Editing a minibinder against a Nocardia methyltransferase

The site on 6-O-methylguanine DNA methyltransferase from Nocardia poses a problem of mixed chemistry. Acidic side chains lie among histidines, an arginine and small hydrophobic patches, so a binder must cover nonpolar surface while accommodating polar groups that would otherwise pair with water. Every structure and outcome here is a computed prediction, untested by experiment.

Target sequence: MSRVGSGAISPFARRVLDVIDQIPPGRVMSYGAIGDLVGAGPRQVGRVMTAWSDETHWHRVVRADGTPASCHAGSAVDLLRAEGTPMRGSRVDMTHARWNGPPDHSGIDG

Starting binder, 74 residues: PSERERRFPRRLEIALSRIRTLYRSMVRQGSSETKEELLERFVREQLGKQPRELIEEVRREFREFAEREERARQ

Structure prediction before any mutation:
């Protein structure tokens, strides 16, 4: 599909990309968890990742069961392992790797 | 900021983050792959659709990074 992010970033896509940008190396979030933060479903999150794949840490976003994204098969696993991400075989160990989202410094949210 | 302003610097940042991470892992594990073999493979697998300017900047920055890492290990 598109390999060039030549379109403008929508405000929604910006929110999704900002969450992904904050996931530390060695930690992951599921598509659904990101969706919960931004008020969208996991498919909408996935579409943002597809459109902006060269500008985000795709490998840090996984399915709820720890299954990595399949773009560049093996590349996601290699990057996850290189970052020290807790793994169970080729899946992420979600119990230990799950990131709970951005710090709650604005838990009162303006 | 325009899409052009975000595209190149961000793509460079992401690419460098990936290859530097892979390099450090390669060194830690004692891989038989050389740094130039890693760079060639990375460019082919992950940067194949990128403009030449981005690819050349990744090569330059990675080589400088790897040289510093190697000197630090001397």
């Amino acid at each position: 599909m598109s390999r060039v992010g030549s379109g403008a970033i929508s405000p929604f896509a910006r929110r999704v990309l900002d969450v992904i940008d904050q996931i530390p190396p060695g930690r992951v979030m599921s598509y659904g968890a990101i969706g919960d933060l931004v008020g969208a479903g996991p498919r909408q999150v996935g579409r943002v990742m597809t459109a902006w794949s060269d500008e985000t840490h795709w490998h840090r976003v996984v399915r709820a069961d720890g299954t990595p994204a399949s773009c560049h098969a093996g590349s996601a696993v290699d990057l996850l392992r290189a970052e020290g991400t807790p793994m169970r075989g080729s899946r992420v160990d979600m119990t230990h790797a799950r990131w709970n989202g951005p710090p709650d410094h604005s838990g009162i949210d303006g | 900021p325009s899409e052009r302003e975000r595209r190149f610097p961000r793509r460079l940042e992401i690419a460098l983050s990936r290859i530097r991470t892979l390099y450090r892992s390669m060194v830690r594990q004692g891989s038989s792959e050389t740094k130039e073999e890693l760079l060639e493979r990375f460019v082919r697998e992950q940067l194949g659709k990128q403009p030449r300017e981005l690819i050349e900047e990744v090569r330059r920055e990675f080589r400088e990074f790897a040289e510093r890492e190697e000197r630090a290990r001397q």

Most initial contacts come from binder helix 1. Its R7, R10, R11 and I14 gather around target E55, with R10 also forming a salt bridge to target D21. Further along, binder R18 hydrogen-bonds to target backbone, while T21, L22 and S25 cover the region around target L79 and A82. Edits always refer to the binder, and each trial is compared with the working design, the best so far.

Trial 1. With R11Q and K49M, predicted affinity falls sharply. Binder R11 in helix 1 lies against target D54 and E55, whereas loop residue K49 has no lasting contact. The variant cannot be placed reliably. Losing positive charge beside these acids is a plausible cause, though both edits remove a charge.

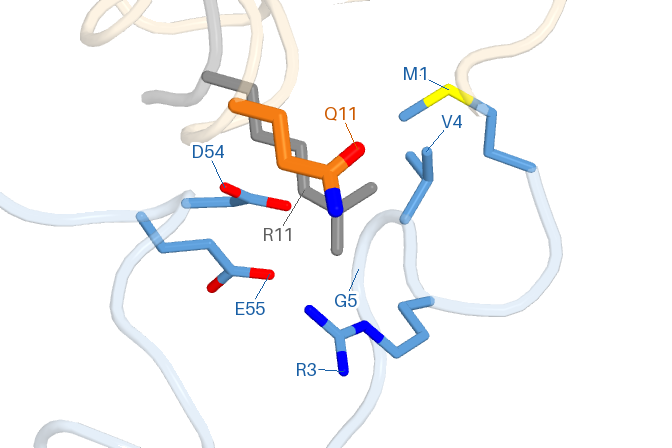
R11Q near target D54 and E55, with the old side chain gray, the new one orange and target residues blue. Only one of the repeated predictions is pictured each time, with dashes for its possible hydrogen bonds; the text goes by what most predictions agree on, which may be fewer bonds.

Trial 2. R18Y and Q50E make the binder a much weaker partner in the model. Binder R18 hydrogen-bonds to the backbone of target S53 and T56 and touches L79. Tyrosine loses the S53 bond but adds contact with target H57, W58 and H59. In the binder loop, Q50 gives up its hydrogen bond to target D54, and glutamate puts like charges together. That repulsion may outweigh any added packing.

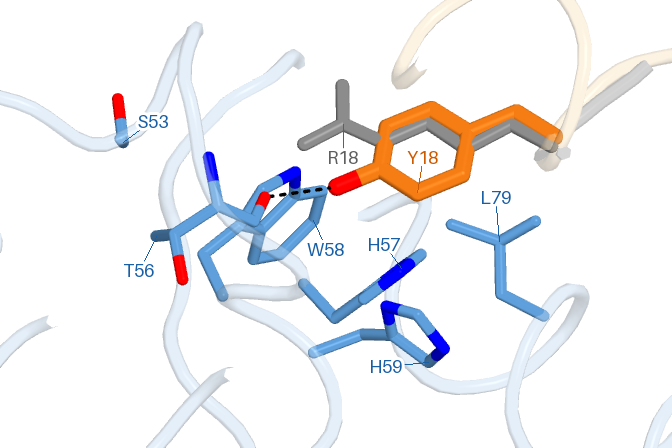
R18Y among target S53, T56, H57, W58, H59 and L79.

Trial 3. Given E3D and L22F, the variant is expected to fall far short of the working design. Binder E3, early in helix 1, hydrogen-bonds to the backbone of target A8, and L22 rests on target D78 and L79. No dependable complex emerges. Aspartate may lack the reach, or phenylalanine may be too bulky.

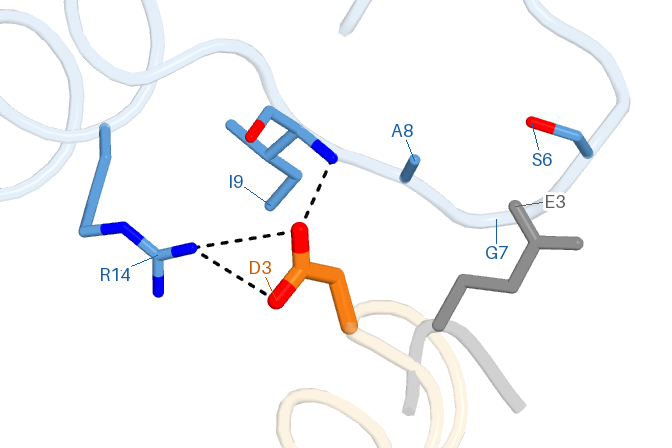
E3D near target S6, G7 and A8.

Trial 4. R7T and T21W appear to compromise predicted binding severely. Shortening binder R7 removes its contact with target E55. Tryptophan keeps the contacts of T21 with target A82 and E83 and also reaches P25. The extra surface does not rescue the pair, perhaps because an arginine has left the acidic patch.

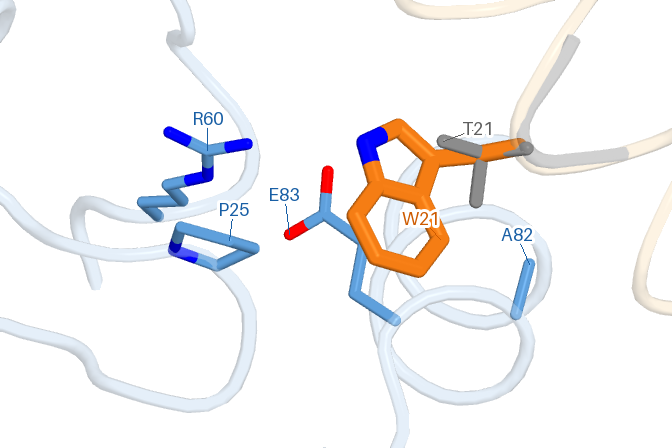
T21W beside target P25, A82 and E83.

Trial 5. For the binder carrying L22F and Q50D, modelled association is strongly disfavored. Its position on the target is unresolved. Phenylalanine again replaces the leucine on target D78 and L79, and another acid replaces the hydrogen-bond partner of target D54. Either crowding or repulsion could be responsible.

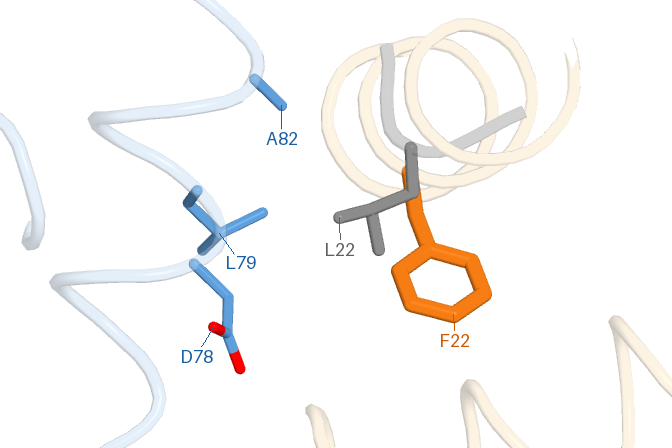
L22F with target D78, L79 and A82.

Trial 6. With E45N and Q46S, predicted affinity is roughly maintained. Both helix 2 positions only graze the target around H72 and S75, before and after, which may explain the tolerance. Elsewhere, binder R18 gains contact with target W58, and binder T21 loses target E83. The starting sequence remains the working design.

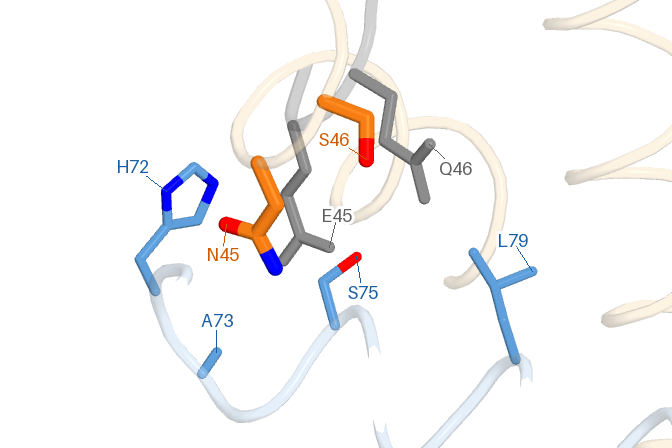
E45N and Q46S near target H72, A73, S75 and L79.

Trial 7. R7H, R11E and K49L make the design bind far worse in the calculation. No reliable arrangement is found. The arginines lying on target E55 become a mostly neutral histidine and an acid, which probably suits this negative surface poorly. Binder K49 has no regular contact to lose.

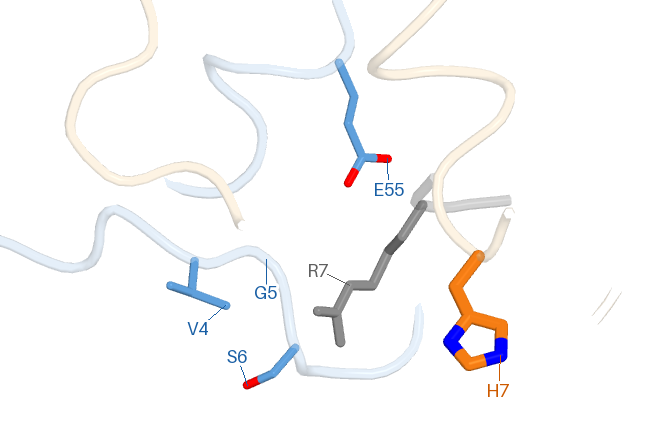
R7H near target S6 and E55, with the variant laid onto the earlier design's pose.

Trial 8. Given E3R and E45P, binding is expected to be much weaker than that of the working design. Binder position 3 loses its bond to the backbone of target A8, and position 45 loses its slight contact with target H72 and S75. The binder shifts, giving R11 a salt bridge to target D54 while Q50 loses its bond there. Proline lacks a backbone NH and may disturb helix 2.

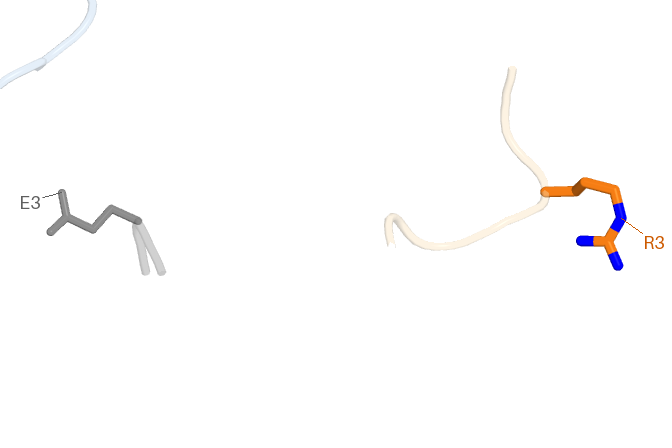
E3R, with the old binder laid onto the new pose and no target residue close enough to draw.

Trial 9. S25R and Q50F appear to reduce predicted binding. Binder position 25 touches target A82 as either serine or arginine. Phenylalanine at position 50 lies against target D54 but cannot hydrogen-bond to it as glutamine does. Trading a polar partner for a nonpolar ring seems the likelier cost.

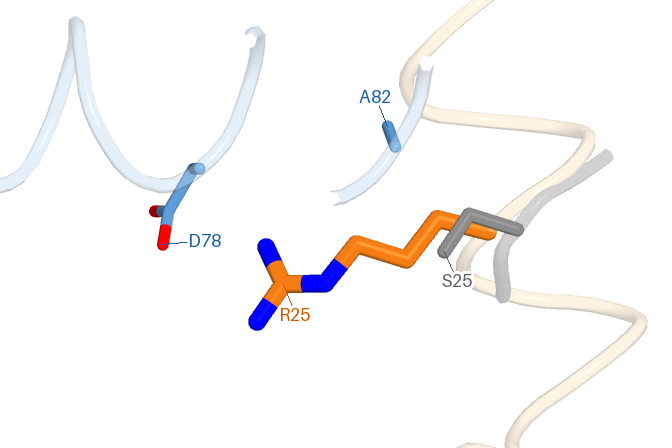
S25R near target D78 and A82.

Trial 10. With R11N and K49W, computed association is heavily disfavored relative to the working design. The model cannot settle on a complex. Asparagine is short and neutral where arginine meets target D54 and E55. This echoes trials 1 and 7, but all of them also change binder K49, so the effects remain entangled.

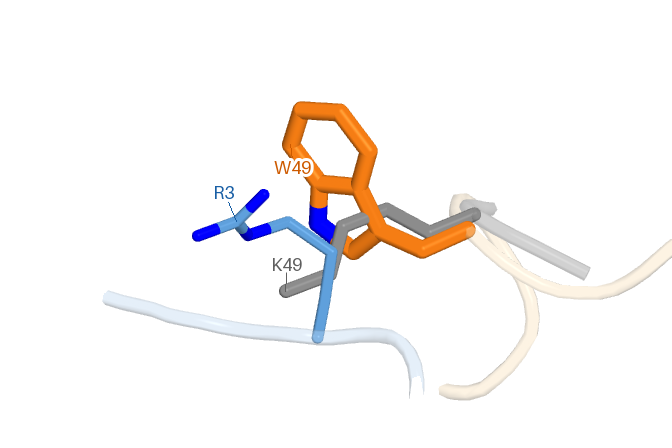
K49W near target R3, with the variant laid onto the earlier design's pose.

Trial 11. L22N and Q46L bring a large decrease in predicted affinity. The variant has no trustworthy placement. Asparagine puts a polar amide where leucine covers target L79, while binder Q46 has only marginal contacts to lose. Together with the L22F variants, this suggests that position 22 suits a medium-sized hydrophobic residue.

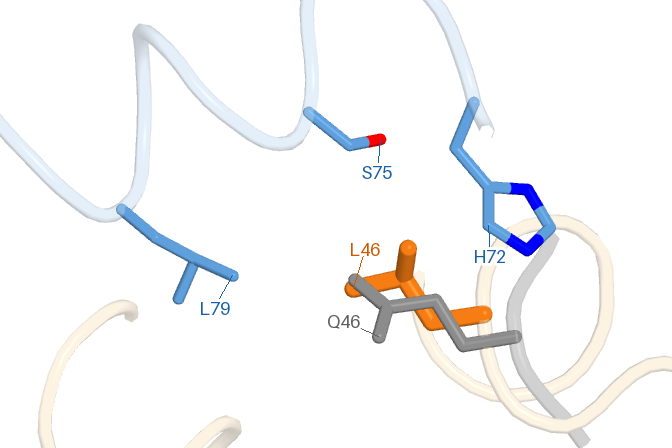
Q46L near target H72, S75 and L79, with the variant laid onto the earlier design's pose.

Trial 12. R10V and R18W make modelled binding far worse. The binding geometry is left uncertain. Valine cannot reproduce the salt bridge from binder R10 to target D21 or its hydrogen bond to the backbone of target E55. Tryptophan also puts a large, rigid ring where R18 reaches target S53 and T56. Either could be costly.

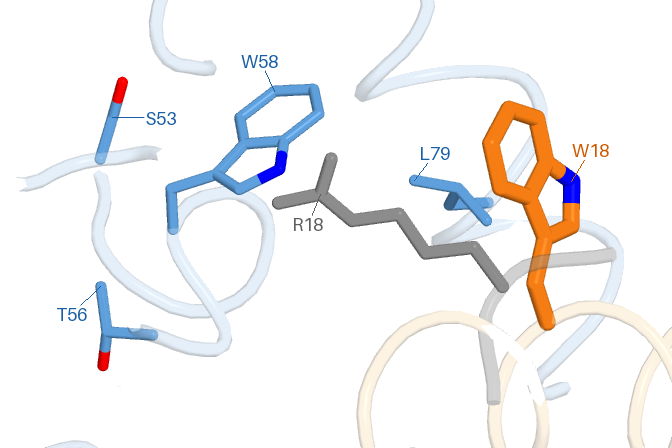
R18W with target S53, T56, W58 and L79.

Trial 13. Given P9A, S17E and S32G, the variant is expected to surpass the working design. Binder S17 in helix 1 only brushes target H57, whereas glutamate reaches target R60 and forms a salt bridge. Positions 9 and 32 have no persistent target contact before or after, though alanine may steady helix 1 and glycine may relax its loop. The bridge is the most visible explanation, but it is not tested alone. All three edits enter the working design.

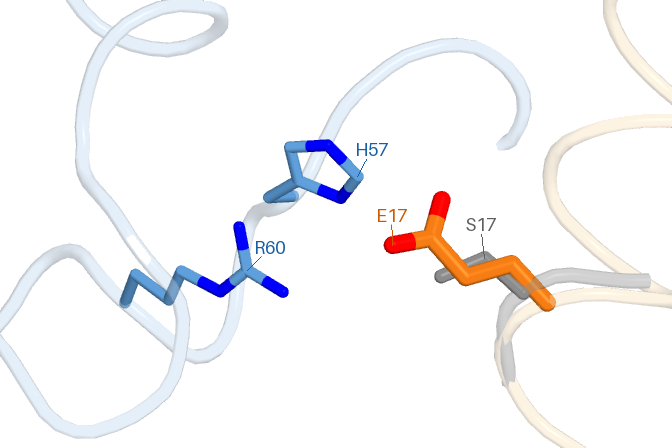
S17E with target H57 and R60.

Trial 14. Q46L and Q50Y appear to weaken computed binding. In this working design, binder Q46 has a backbone hydrogen bond with target H72 and touches S75, and leucine keeps neither. Tyrosine at position 50 rests on target D54 without glutamine's hydrogen bond. Binder E17 also trades its bridge with target R60 for a hydrogen bond to H57. These polar losses may add up.

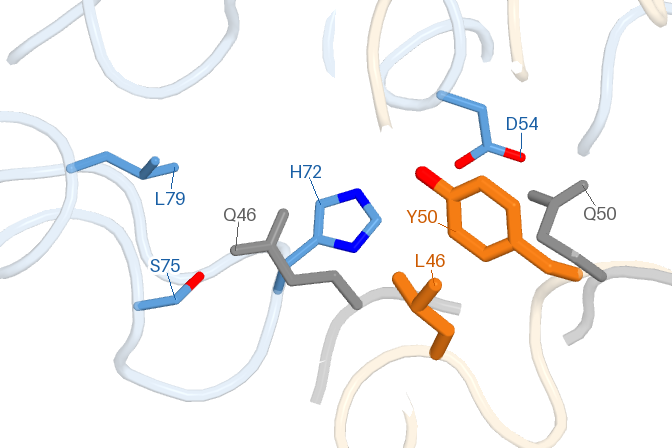
Q46L and Q50Y near target D54, H72, S75 and L79.

Trial 15. For the binder carrying R18N and E40R, predicted association is strongly favored over the working design. Asparagine keeps the contact with target L79 but gives up the bonds to the backbone of target S53 and T56. Position 40 in helix 2 makes no sustained contact in either form, and binder T21 loses target E83. These contacts do not explain the gain. A smaller residue at 18 may seat more easily, or the charge reversal at 40 may favor this acidic site from a distance. Both edits are carried forward.

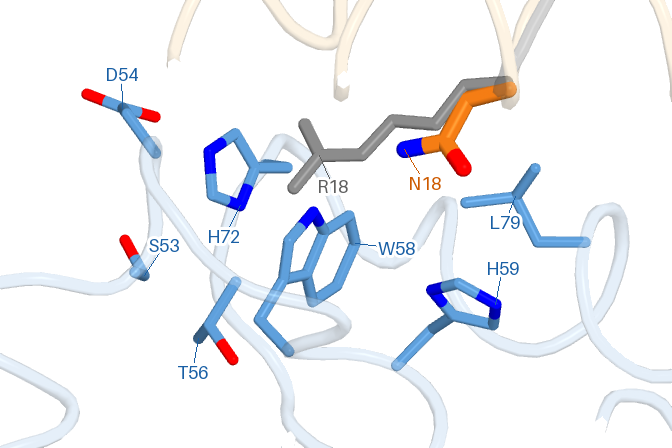
R18N near target S53, T56, W58 and L79.

Trial 16. With I14R, E45Y and Q46F, modelled affinity decreases. Arginine at binder position 14 keeps the contacts with target E55 and T56, touches H57 and adds a salt bridge to D21. Tyrosine removes the like-charge approach of binder E45 to target D78, but only skims the A73 and S75 that glutamate lies against. Phenylalanine reaches target W58 and L79 while giving up the H72 contact and S75 hydrogen bond of binder Q46. The looser polar fit of helix 2 may outweigh the new bridge.

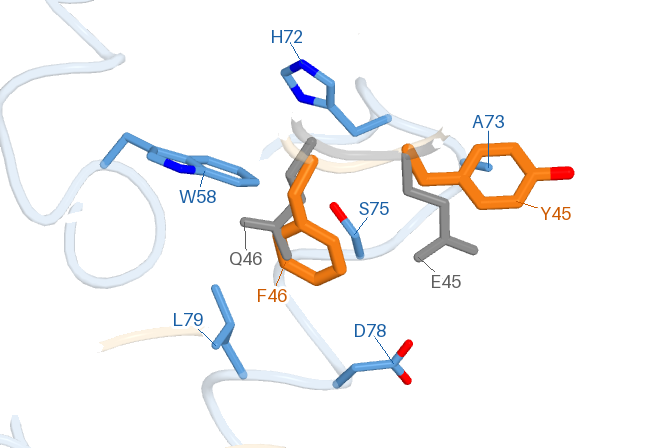
E45Y and Q46F near target W58, H72, A73, S75, D78 and L79.

Trial 17. R11V and E17T make predicted binding much worse. Binder R11 now forms a salt bridge with target E55 and touches D54, whereas valine merely touches E55. Threonine loses the bridge from binder E17 to target R60, though binder T21 regains target E83. With K49 unchanged, this strengthens the case for charge pairing, without showing which bridge matters more.

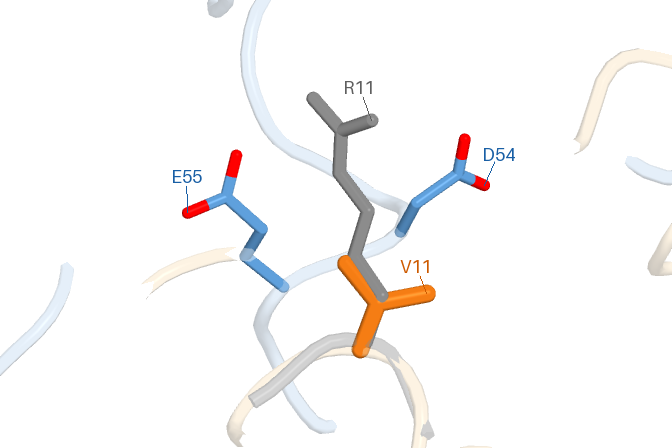
R11V beside target D54 and E55.

Trial 18. Given R11Q, E17I and N18D, the variant is expected to trail the working design by a wide margin. No credible complex is obtained. The edits remove the charges that pair with target E55 and R60 and put an acid at the position touching target L79. Each is a plausible liability.

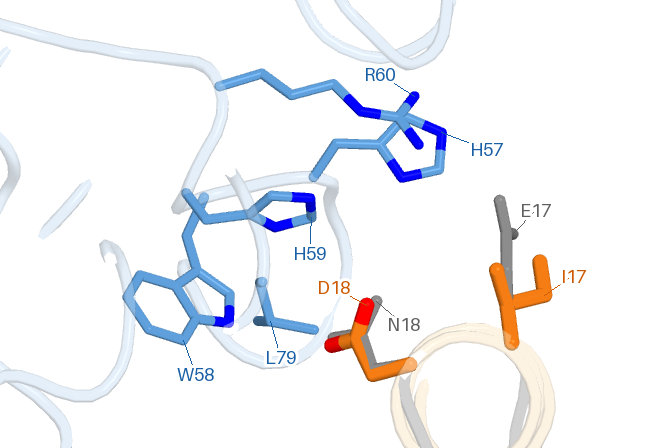
E17I and N18D near target H57, W58, R60 and L79, with the variant laid onto the earlier design's pose.

Trial 19. N18L, T21Y and E45S appear to impair predicted binding greatly. Leucine touches target L79 just as asparagine does. Tyrosine leaves target A82 for P25 and E83, and serine has only glancing contact around target A73 and S75. Elsewhere, binder R7 bonds to the backbone of target G7, and binder I14 and E17 engage target H57. As in trial 4, a large ring at position 21 accompanies a loss, so it may fit poorly, though neither trial isolates it.

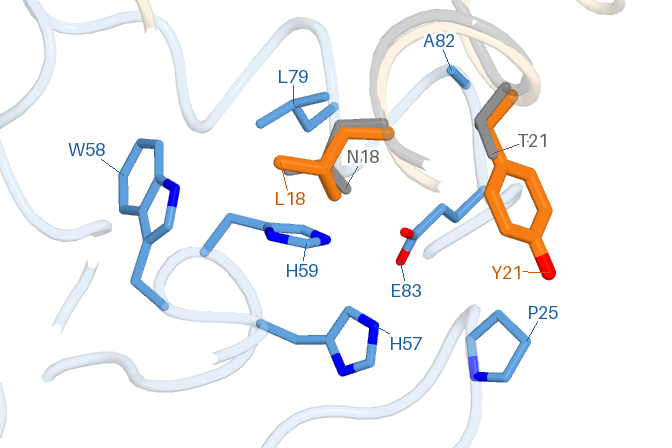
N18L and T21Y near target P25, H57, L79, A82 and E83.

The best design overall comes from trial 15 and carries P9A, S17E, R18N, S32G and E40R. It is predicted to bind far better than the start, with a confidently modelled interface.

Final binder: PSERERRFARRLEIALENIRTLYRSMVRQGSGETKEELLRRFVREQLGKQPRELIEEVRREFREFAEREERARQ

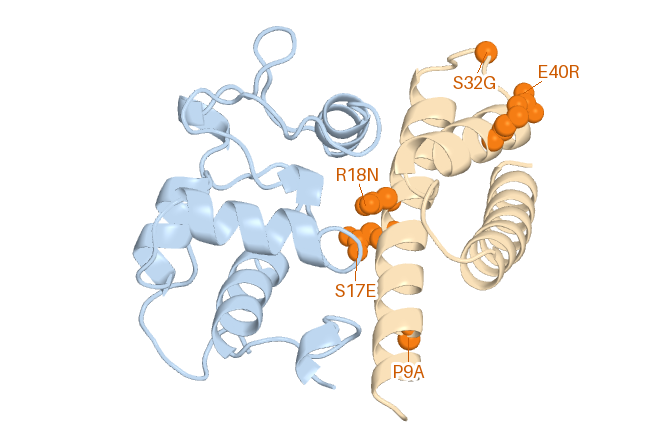
The final complex, with the target pale blue, the binder pale orange and side chains that differ from the start as orange spheres.

Every trial combines edits, so the preferences at individual positions are inferences. The predictions favor a helix 1 that matches the target's charges: arginines at binder positions 7 and 11 for target E55, arginine at 10 for target D21, and glutamate at 17 for target R60. They favor modest side chains along the rest of that face, with I14 on target E55 and T56, N18 and L22 on target L79, and T21 and S25 on target A82. Beyond helix 1, binder R41 pairs with target D78, E45 lies on target A73 and S75, and the amides of Q46 and Q50 hydrogen-bond to target S75 and D54. Positions 45 and 46 tolerate smaller polar residues, at least in the starting design.

The predictions argue against stripping the arginines from the acidic patch, putting an acid or an aromatic ring at binder position 50, placing large rings at 18, 21 or 22, or introducing proline at 45. On this target they favor matched charges and a compact fit over added bulk.